# Shaping a minibinder against a plant sHSP domain

The target is the small heat shock protein (sHSP) domain of a putative 57 kDa heat shock protein from Arabidopsis thaliana. The site is an exposed strand edge, together with the sheet face and loops around it.

Target sequence: SVLEGPMMPYETKQLSNGGLYMRVDMPGVPSEKFMVAVDGDGVVTIMGRAPVTMHDTSGRTYVAKVANVPRGYDGGRIKLVPKHGVIRLTIPSN

The starting minibinder, 81 residues long: SSKIYIYFAGVKDNPDAKDFVKYLKKAAKAKNDPEKIKKAIKKYMDSELAKMIEDKLSKKKKLKLHKVIENPDGSIYFFLN

Here is the predicted structure of the unmutated complex.
Amino acid sequence: SVLEGPMMPYETKQLSNGGLYMRVDMPGVPSEKFMVAVDGDGVVTIMGRAPVTMHDTSGRTYVAKVANVPRGYDGGRIKLVPKHGVIRLTIPSN
Amino acid sequence: SSKIYIYFAGVKDNPDAKDFVKYLKKAAKAKNDPEKIKKAIKKYMDSELAKMIEDKLSKKKKLKLHKVIENPDGSIYFFLN
């Protein structure tokens, strides 16, 4: 079957040190198939591709966009912890 | 100018990601040729992910790769503007 990836829900919280923590579940995405883009407006886009697991199926592309990340975070120092099916990230405060 | 930070997770154990970094660094040494940077994105990323990033980068005539950071967990972080 062919699957198009939906916009994924995400969890966020502010860490005690002022940084931002995010967790996104993207079922089937191996740890090396995640990508994160942060633009100058503070929009964090997290993408993942779940590969084809059978000859007659298409993989899935998952997207999570966080458009309301406050400007007090340093997108240049994101720390990623990708695992199979889930990616966690922290964005330190300025 | 707009800035885009792109991570490519899993670099340490992913040979395509290492080639990606090498290709990006060559493009930076070639005066940040934006077509070489876009070509690297298209070549080394999943086609659907590349399409999404290409939309963010379309129409940009000037791209600069300012830095490439390899993190201890194997991820790569780089900065484009």

Binder strand 1 pairs with the target backbone from F34 to G40, while binder helix 3 lies across target M35 and M47. Every structure and binding effect described here is computed rather than measured. Each variant is built on and compared with the baseline, the best design so far, and replacements always refer to the binder.

## The paired strand and the helix beside it

Can you say whether Y7I with K56Q raises binding? It doesn't; predicted binding is flat. In the baseline, binder Y7 rests against target V36, I78 and L80, and binder K56 forms a salt bridge with target D39. The variant cannot be placed reliably on the target, so its contacts offer no explanation. The baseline stays.

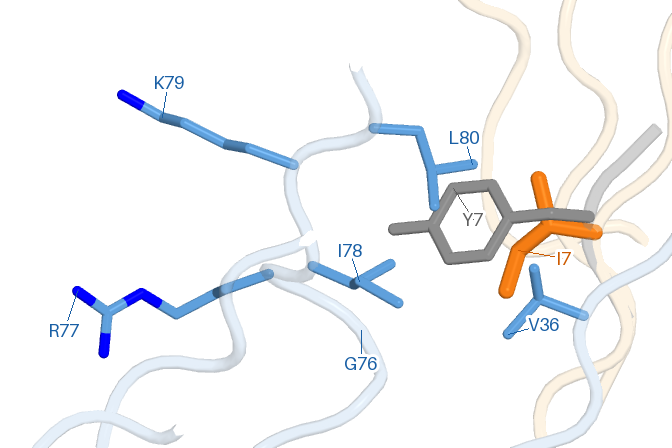
Y7I near target V36, I78 and L80, with the old side chain gray, the new one orange and target residues blue. Here and below, any dashes link polar atoms that lie close in one sampled model; a bond that most other predictions lack is treated as absent in the text.

What is the expected binding outcome of K3Y with L49P? Probably diminished binding, so neither is kept. Binder K3 normally pairs with the backbone of target G40, and binder L49 touches target M47. The new pose is uncertain. Proline lacks a backbone NH and may disturb helix 3, though its effect is not isolated.

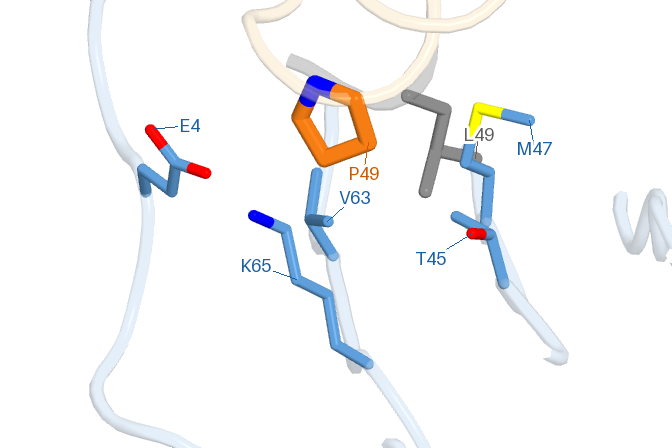
L49P near target T45, M47 and V63, with the old binder laid onto the new pose.

With M45V and D46A, does the binder become less sticky toward the target? No, it is predicted to be about equally sticky. Binder V45 only grazes target M35, while binder A46 trades a salt bridge to target R49 for contact with target M35 and M47. Binder E48 picks up a bridge to target R49, which may compensate. The baseline is unchanged.

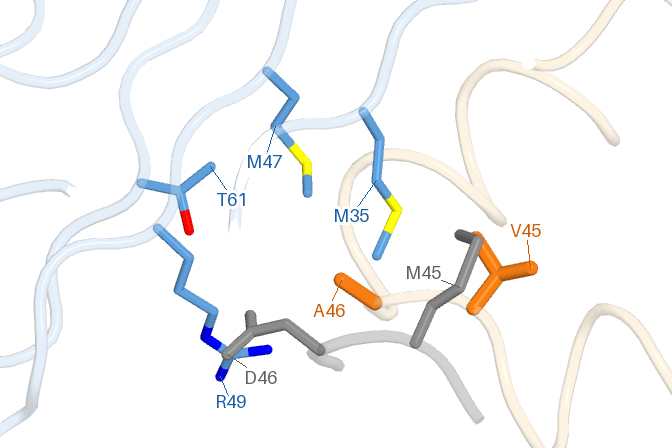
D46A and M45V beside target M35, M47, R49 and T61.

In which direction do Y7M, I53W and Y77T shift affinity? Neither; predicted affinity is about the same. The original binder residues touch different patches: Y7 around target I78, I53 at target M35 and Y77 at target G76. No dependable pose shows what their successors do, and none is carried forward.

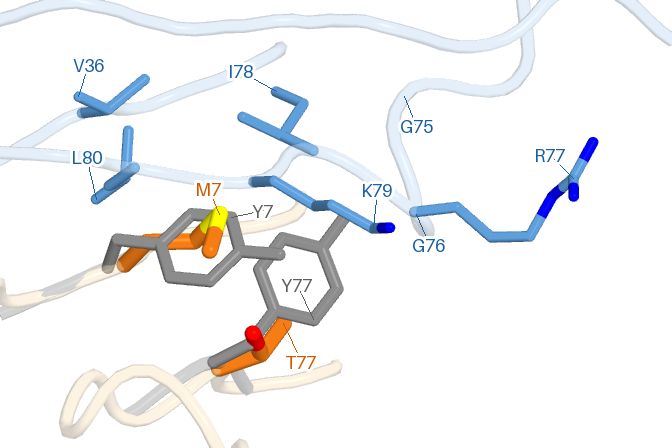
Y7M and Y77T with target V36, G76, I78 and L80.

Does Y7L with I53E raise binding? It doesn't; it lowers predicted binding, and the baseline stands. Leucine cannot make tyrosine's side-chain hydrogen bond to the backbone of target I78, and glutamate puts a charge where isoleucine met nonpolar target M35. Either could matter, but the variant's placement is too uncertain to tell.

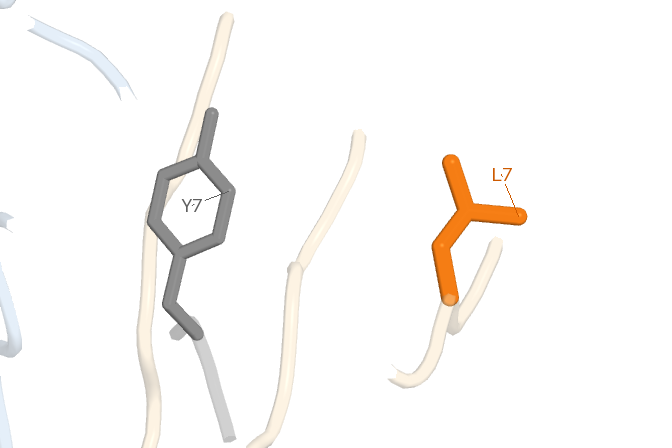
Y7L with the old binder laid onto the new pose and no target residue close enough to draw.

What outcome is expected from A9L with M52F? Improved binding is predicted. Binder L9 retains alanine's backbone pairing with target F34 and reaches target L80 as well as F34 and P82. Binder F52 extends methionine's contact with target M47 to target T45 and V63. Both plausibly bury more nonpolar surface, and the pair enters the baseline.

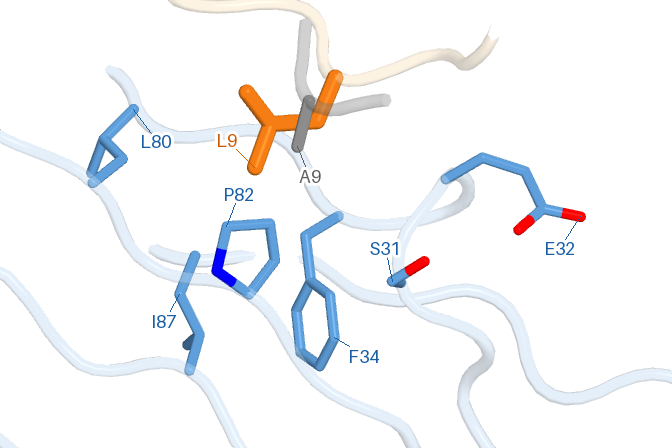
A9L among target F34, L80, P82 and I87.

Do F8N and K56L make the binder less sticky? No, modelled stickiness is about equal. Binder position 8 only brushes target F34 and M35 with either side chain. Binder L56 still touches target D39 but loses the salt bridge, suggesting that this charge pair is dispensable. Neither replacement is kept.

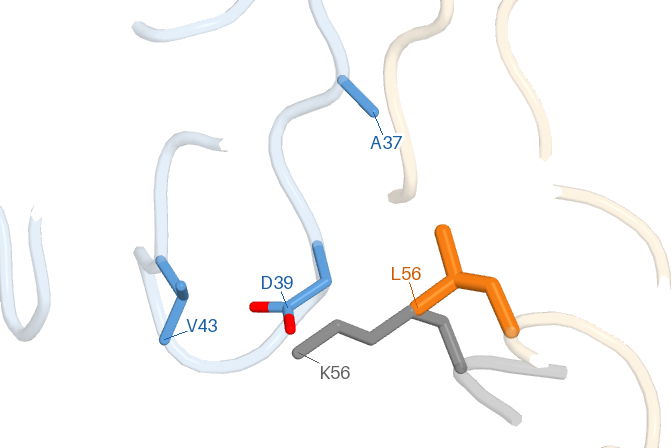
K56L beside target A37, D39 and V43.

Which way do Y5K and I6F move affinity? Downward; predicted affinity drops. Binder K5 keeps its backbone pairing but loses the ring's packing against target V38 and G75, while binder F6 adds target A37 to its contact with M35. Farther along, binder L9 loses its backbone bond to target F34, so the strand may sit less snugly. The baseline stays.

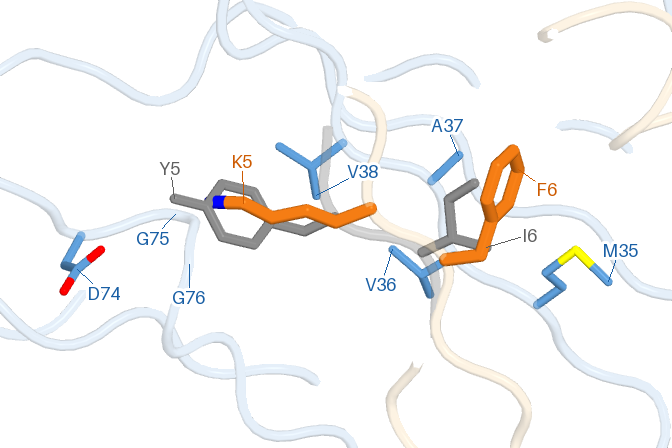
Y5K and I6F with target M35, A37, V38, G75 and G76.

## Helix 3 and the scaffold around it

Can you say whether E48D with L49Q raises binding? It does, by a large predicted margin. Binder E48 hardly reaches target T61, whereas the shorter D48 hydrogen-bonds to it and forms a salt bridge with target R49. Binder Q49 lies against target M35 and M47, as leucine did. Better placement of the carboxylate is a plausible reason, although the replacements are not separated. Both join the baseline.

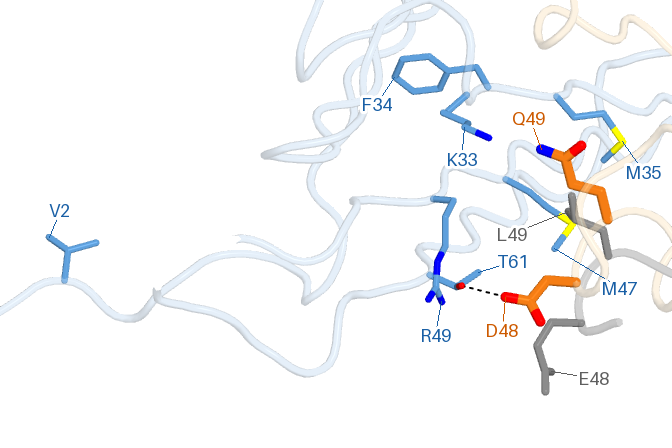
E48D and L49Q facing target M35, M47, R49 and T61.

What is the expected outcome of P34A, I41A and K60Y? Computed binding improves, and all three are carried forward. Binder positions 34 and 41, in helix 2, make no lasting target contact before or after, and the binder's new loop residue Y60 only skims target D39. Contacts elsewhere are both gained and lost, leaving the improvement unexplained.

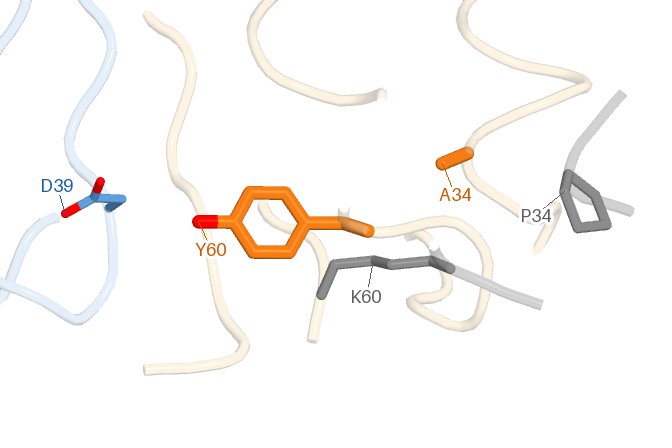
K60Y and P34A, with target D39.

## Strand 1 and the sheet face

With Y5Q and Y7M, does the binder become less sticky? No, it is predicted to be about as sticky as before. Both positions keep their backbone pairing. Binder Q5 exchanges a hydrogen bond to target D74 for bonds to the backbone of target Y73 and G75. Binder M7 loses tyrosine's bonds to the target loop but nestles against target V36, A37, I78 and L80. These trades may balance, and the baseline keeps its tyrosines.

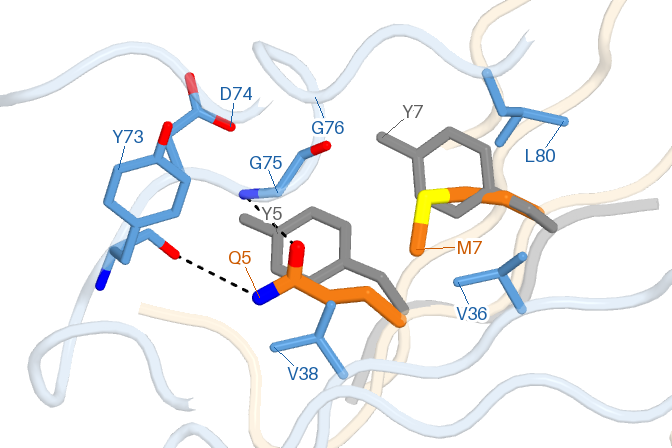
Y7M and Y5Q near target V36, V38, Y73, G75 and L80.

In which direction do D48E and F52M shift affinity? Downward, in the prediction, so neither is retained. Binder E48 keeps the salt bridge to target R49 but loses the hydrogen bond to target T61. Binder M52 shifts toward target G48 and R49, leaving target V36, A37 and T45, which the ring covered. Either loss could contribute.

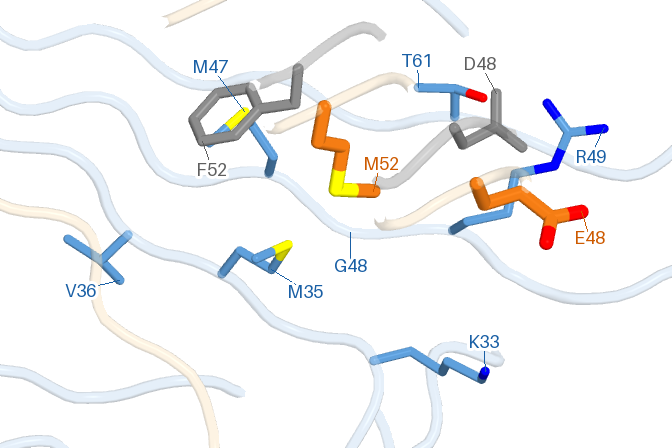
F52M and D48E over target M35, V36, M47, R49 and T61.

Does A41L with F78I raise binding? It doesn't; computed binding is flat. Neither binder position, in helix 2 and strand 3 respectively, holds a target contact before or after. Contacts around binder Y5 and Y7 rearrange with no apparent net benefit, and the baseline stays.

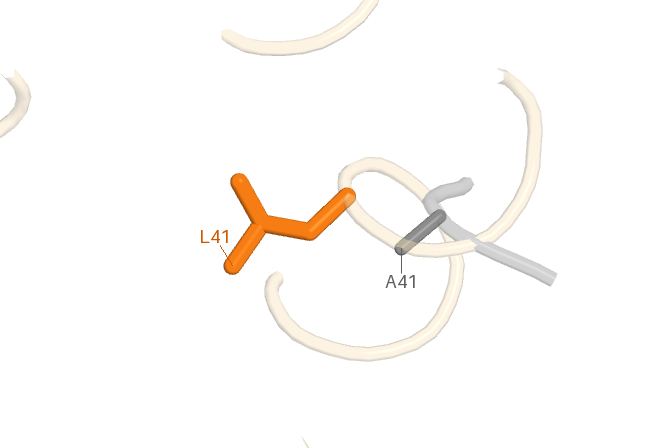
A41L, with no target residue near enough to draw.

What binding outcome is expected from K29E with F52K? Greatly diminished binding is predicted, and the pair is dropped. Binder K52 still touches target M47 but leaves target M35, V36, A37 and T45, turning to form a salt bridge with target E4. Binder position 29, in helix 1, stays off the interface. Lost ring packing may contribute, but so may an indirect effect of the charge reversal.

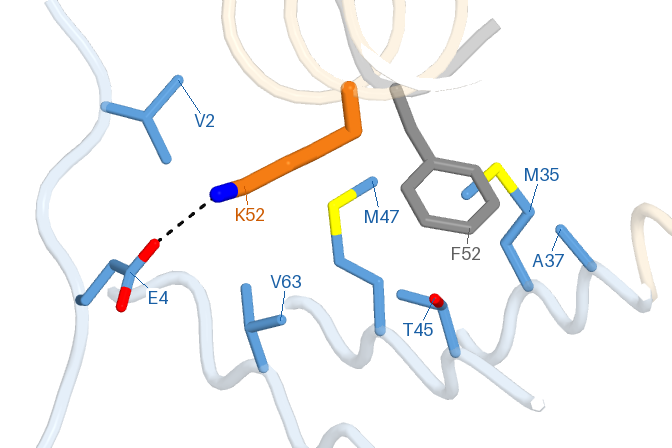
F52K among target V2, E4, M35, M47 and V63.

When F52K comes with L9T instead, does the binder become less sticky? No, predicted stickiness is about equal to the baseline's. Here binder K52 lies along target M35, M47 and G48, and binder T9 gains hydrogen bonds to the backbone of target S31 and F34. These may offset the missing ring, so lysine's effect appears to depend on its companion replacement. The baseline is unchanged.

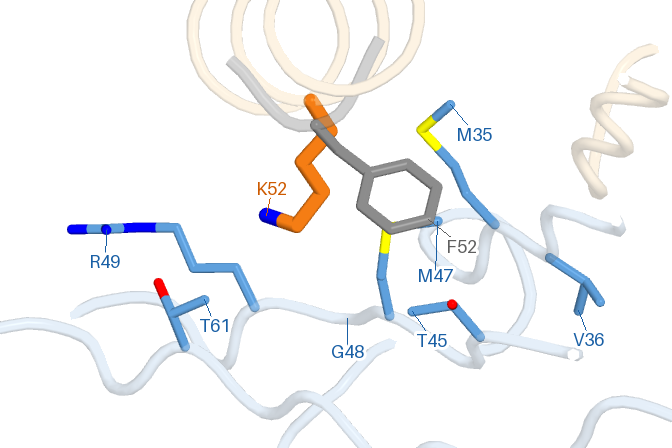
F52K beside target M35, M47, G48 and R49.

Which way do S2G, F8N and Q49K move affinity? Neither way; affinity is predicted to hold level, and none is kept. Binder position 2 remains free of the target, and binder N8 touches target M35 as phenylalanine did. Binder K49 adds contact with target K33 and M47 and a bond to the backbone of target E32, without an overall gain.

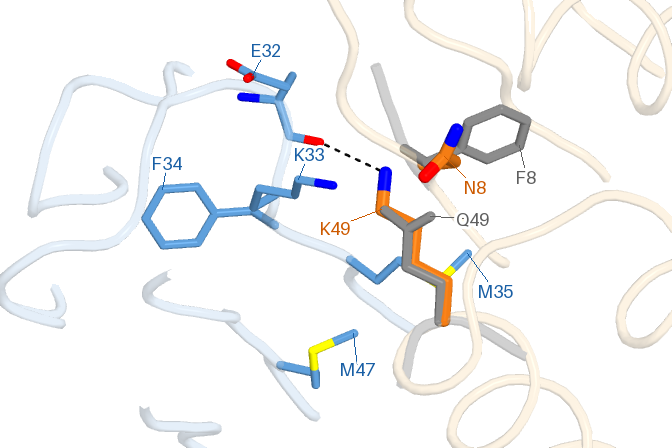
Q49K and F8N near target E32, K33, M35 and M47.

Can you say whether D19A with Q49F raises binding? It doesn't; modelled binding is flat. Binder position 19, in helix 1, has no steady target partner. Binder F49 spreads beyond target M35 onto target K33, M47 and R49, suggesting again that broader contact here need not help. The baseline stands.

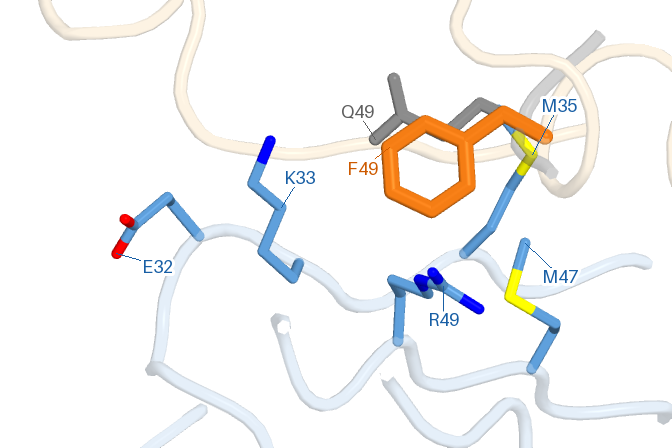
Q49F against target K33, M35, M47 and R49.

What is the expected outcome of F52L with Y60E? Predicted binding diminishes, so neither is adopted. Of the patch under binder F52, the smaller leucine holds only target M47. Binder E60 loses tyrosine's faint contact with target D39, whose charge it now shares. Reduced coverage and charge repulsion are both possible causes.

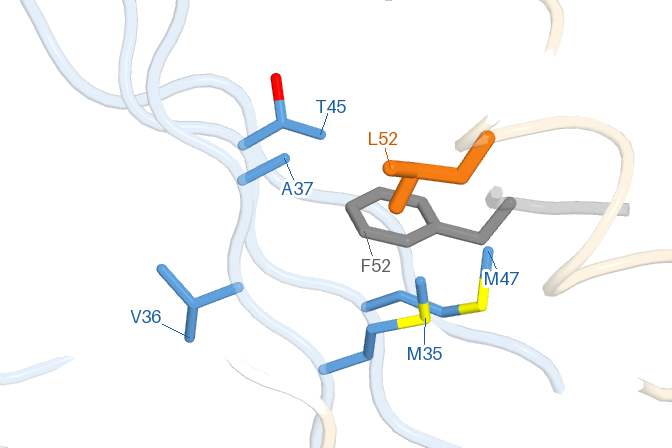
F52L over target M35, V36, A37, T45 and M47.

With Y7F and D13N, does the binder become less sticky? Yes, it is predicted to be less sticky, and the baseline stays. Binder F7 keeps its backbone pairing and nonpolar contacts at target I78 and L80, but has no hydroxyl to bond with the backbone of target G75 and I78. In the binder's loop, N13 loses a glancing contact with target E32. The missing hydroxyl cannot be the whole explanation, since variants carrying Y7M or Y7I hold level without it.

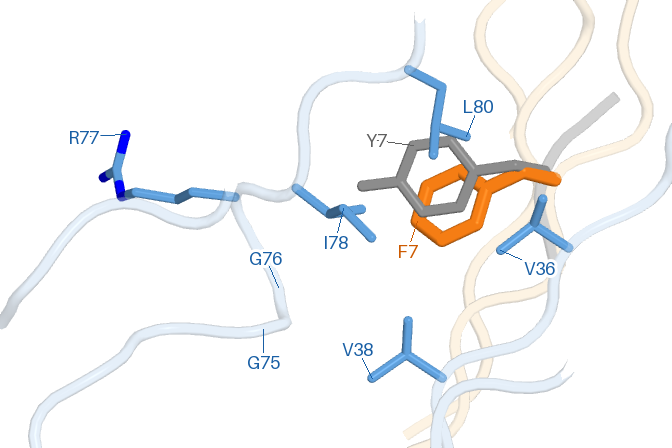
Y7F among target V36, V38, G75, I78 and L80.

## The whole interface

The best design overall carries A9L, P34A, I41A, E48D, L49Q, M52F and K60Y, and its predicted binding is far better than that of the starting design.

Final sequence: SSKIYIYFLGVKDNPDAKDFVKYLKKAAKAKNDAEKIKKAAKKYMDSDQAKFIEDKLSKYKKLKLHKVIENPDGSIYFFLN

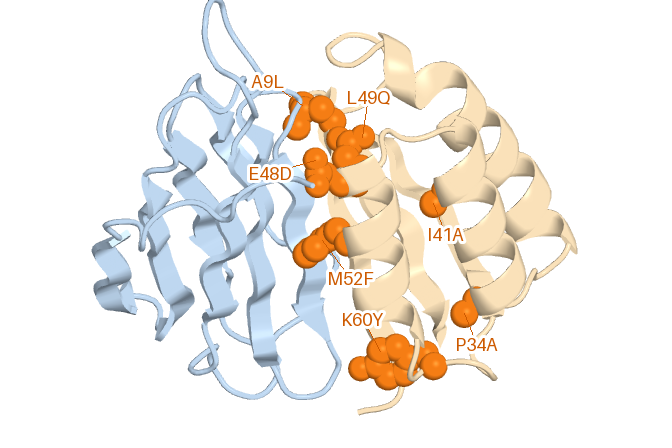
The final complex, with the target pale blue, the binder pale orange and side chains that differ from the start as orange spheres.

The predictions favor a binder strand whose positions 3, 5 and 7 pair with the backbone of target G40, V38 and V36. Tyrosines at binder positions 5 and 7 supply both packing and hydrogen bonds to the target loop from D74 to I78, although glutamine and methionine together do about as well. Leucine at binder position 9, beside target P82, belongs to a favored pair of replacements.

On binder helix 3, the predictions favor aspartate at 48, where it meets target R49 and T61, and phenylalanine at 52, spread over the patch around target M35 and M47. Binder position 49 accepts glutamine, lysine or phenylalanine, and binder positions 8 and 56 also appear tolerant. Binder A34, A41 and Y60 are favored as a group, for reasons the contacts do not reveal.

The combinations predicted to weaken binding are Y5K with I6F, Y7L with I53E, Y7F with D13N, D48E with F52M, F52L with Y60E, probably K3Y with L49P, and above all K29E with F52K. Because these replacements come in pairs, the lessons for single positions are inferences: keep the ring at binder position 52, preserve the strand's fit, and be wary of proline in helix 3 or a charge at binder position 53.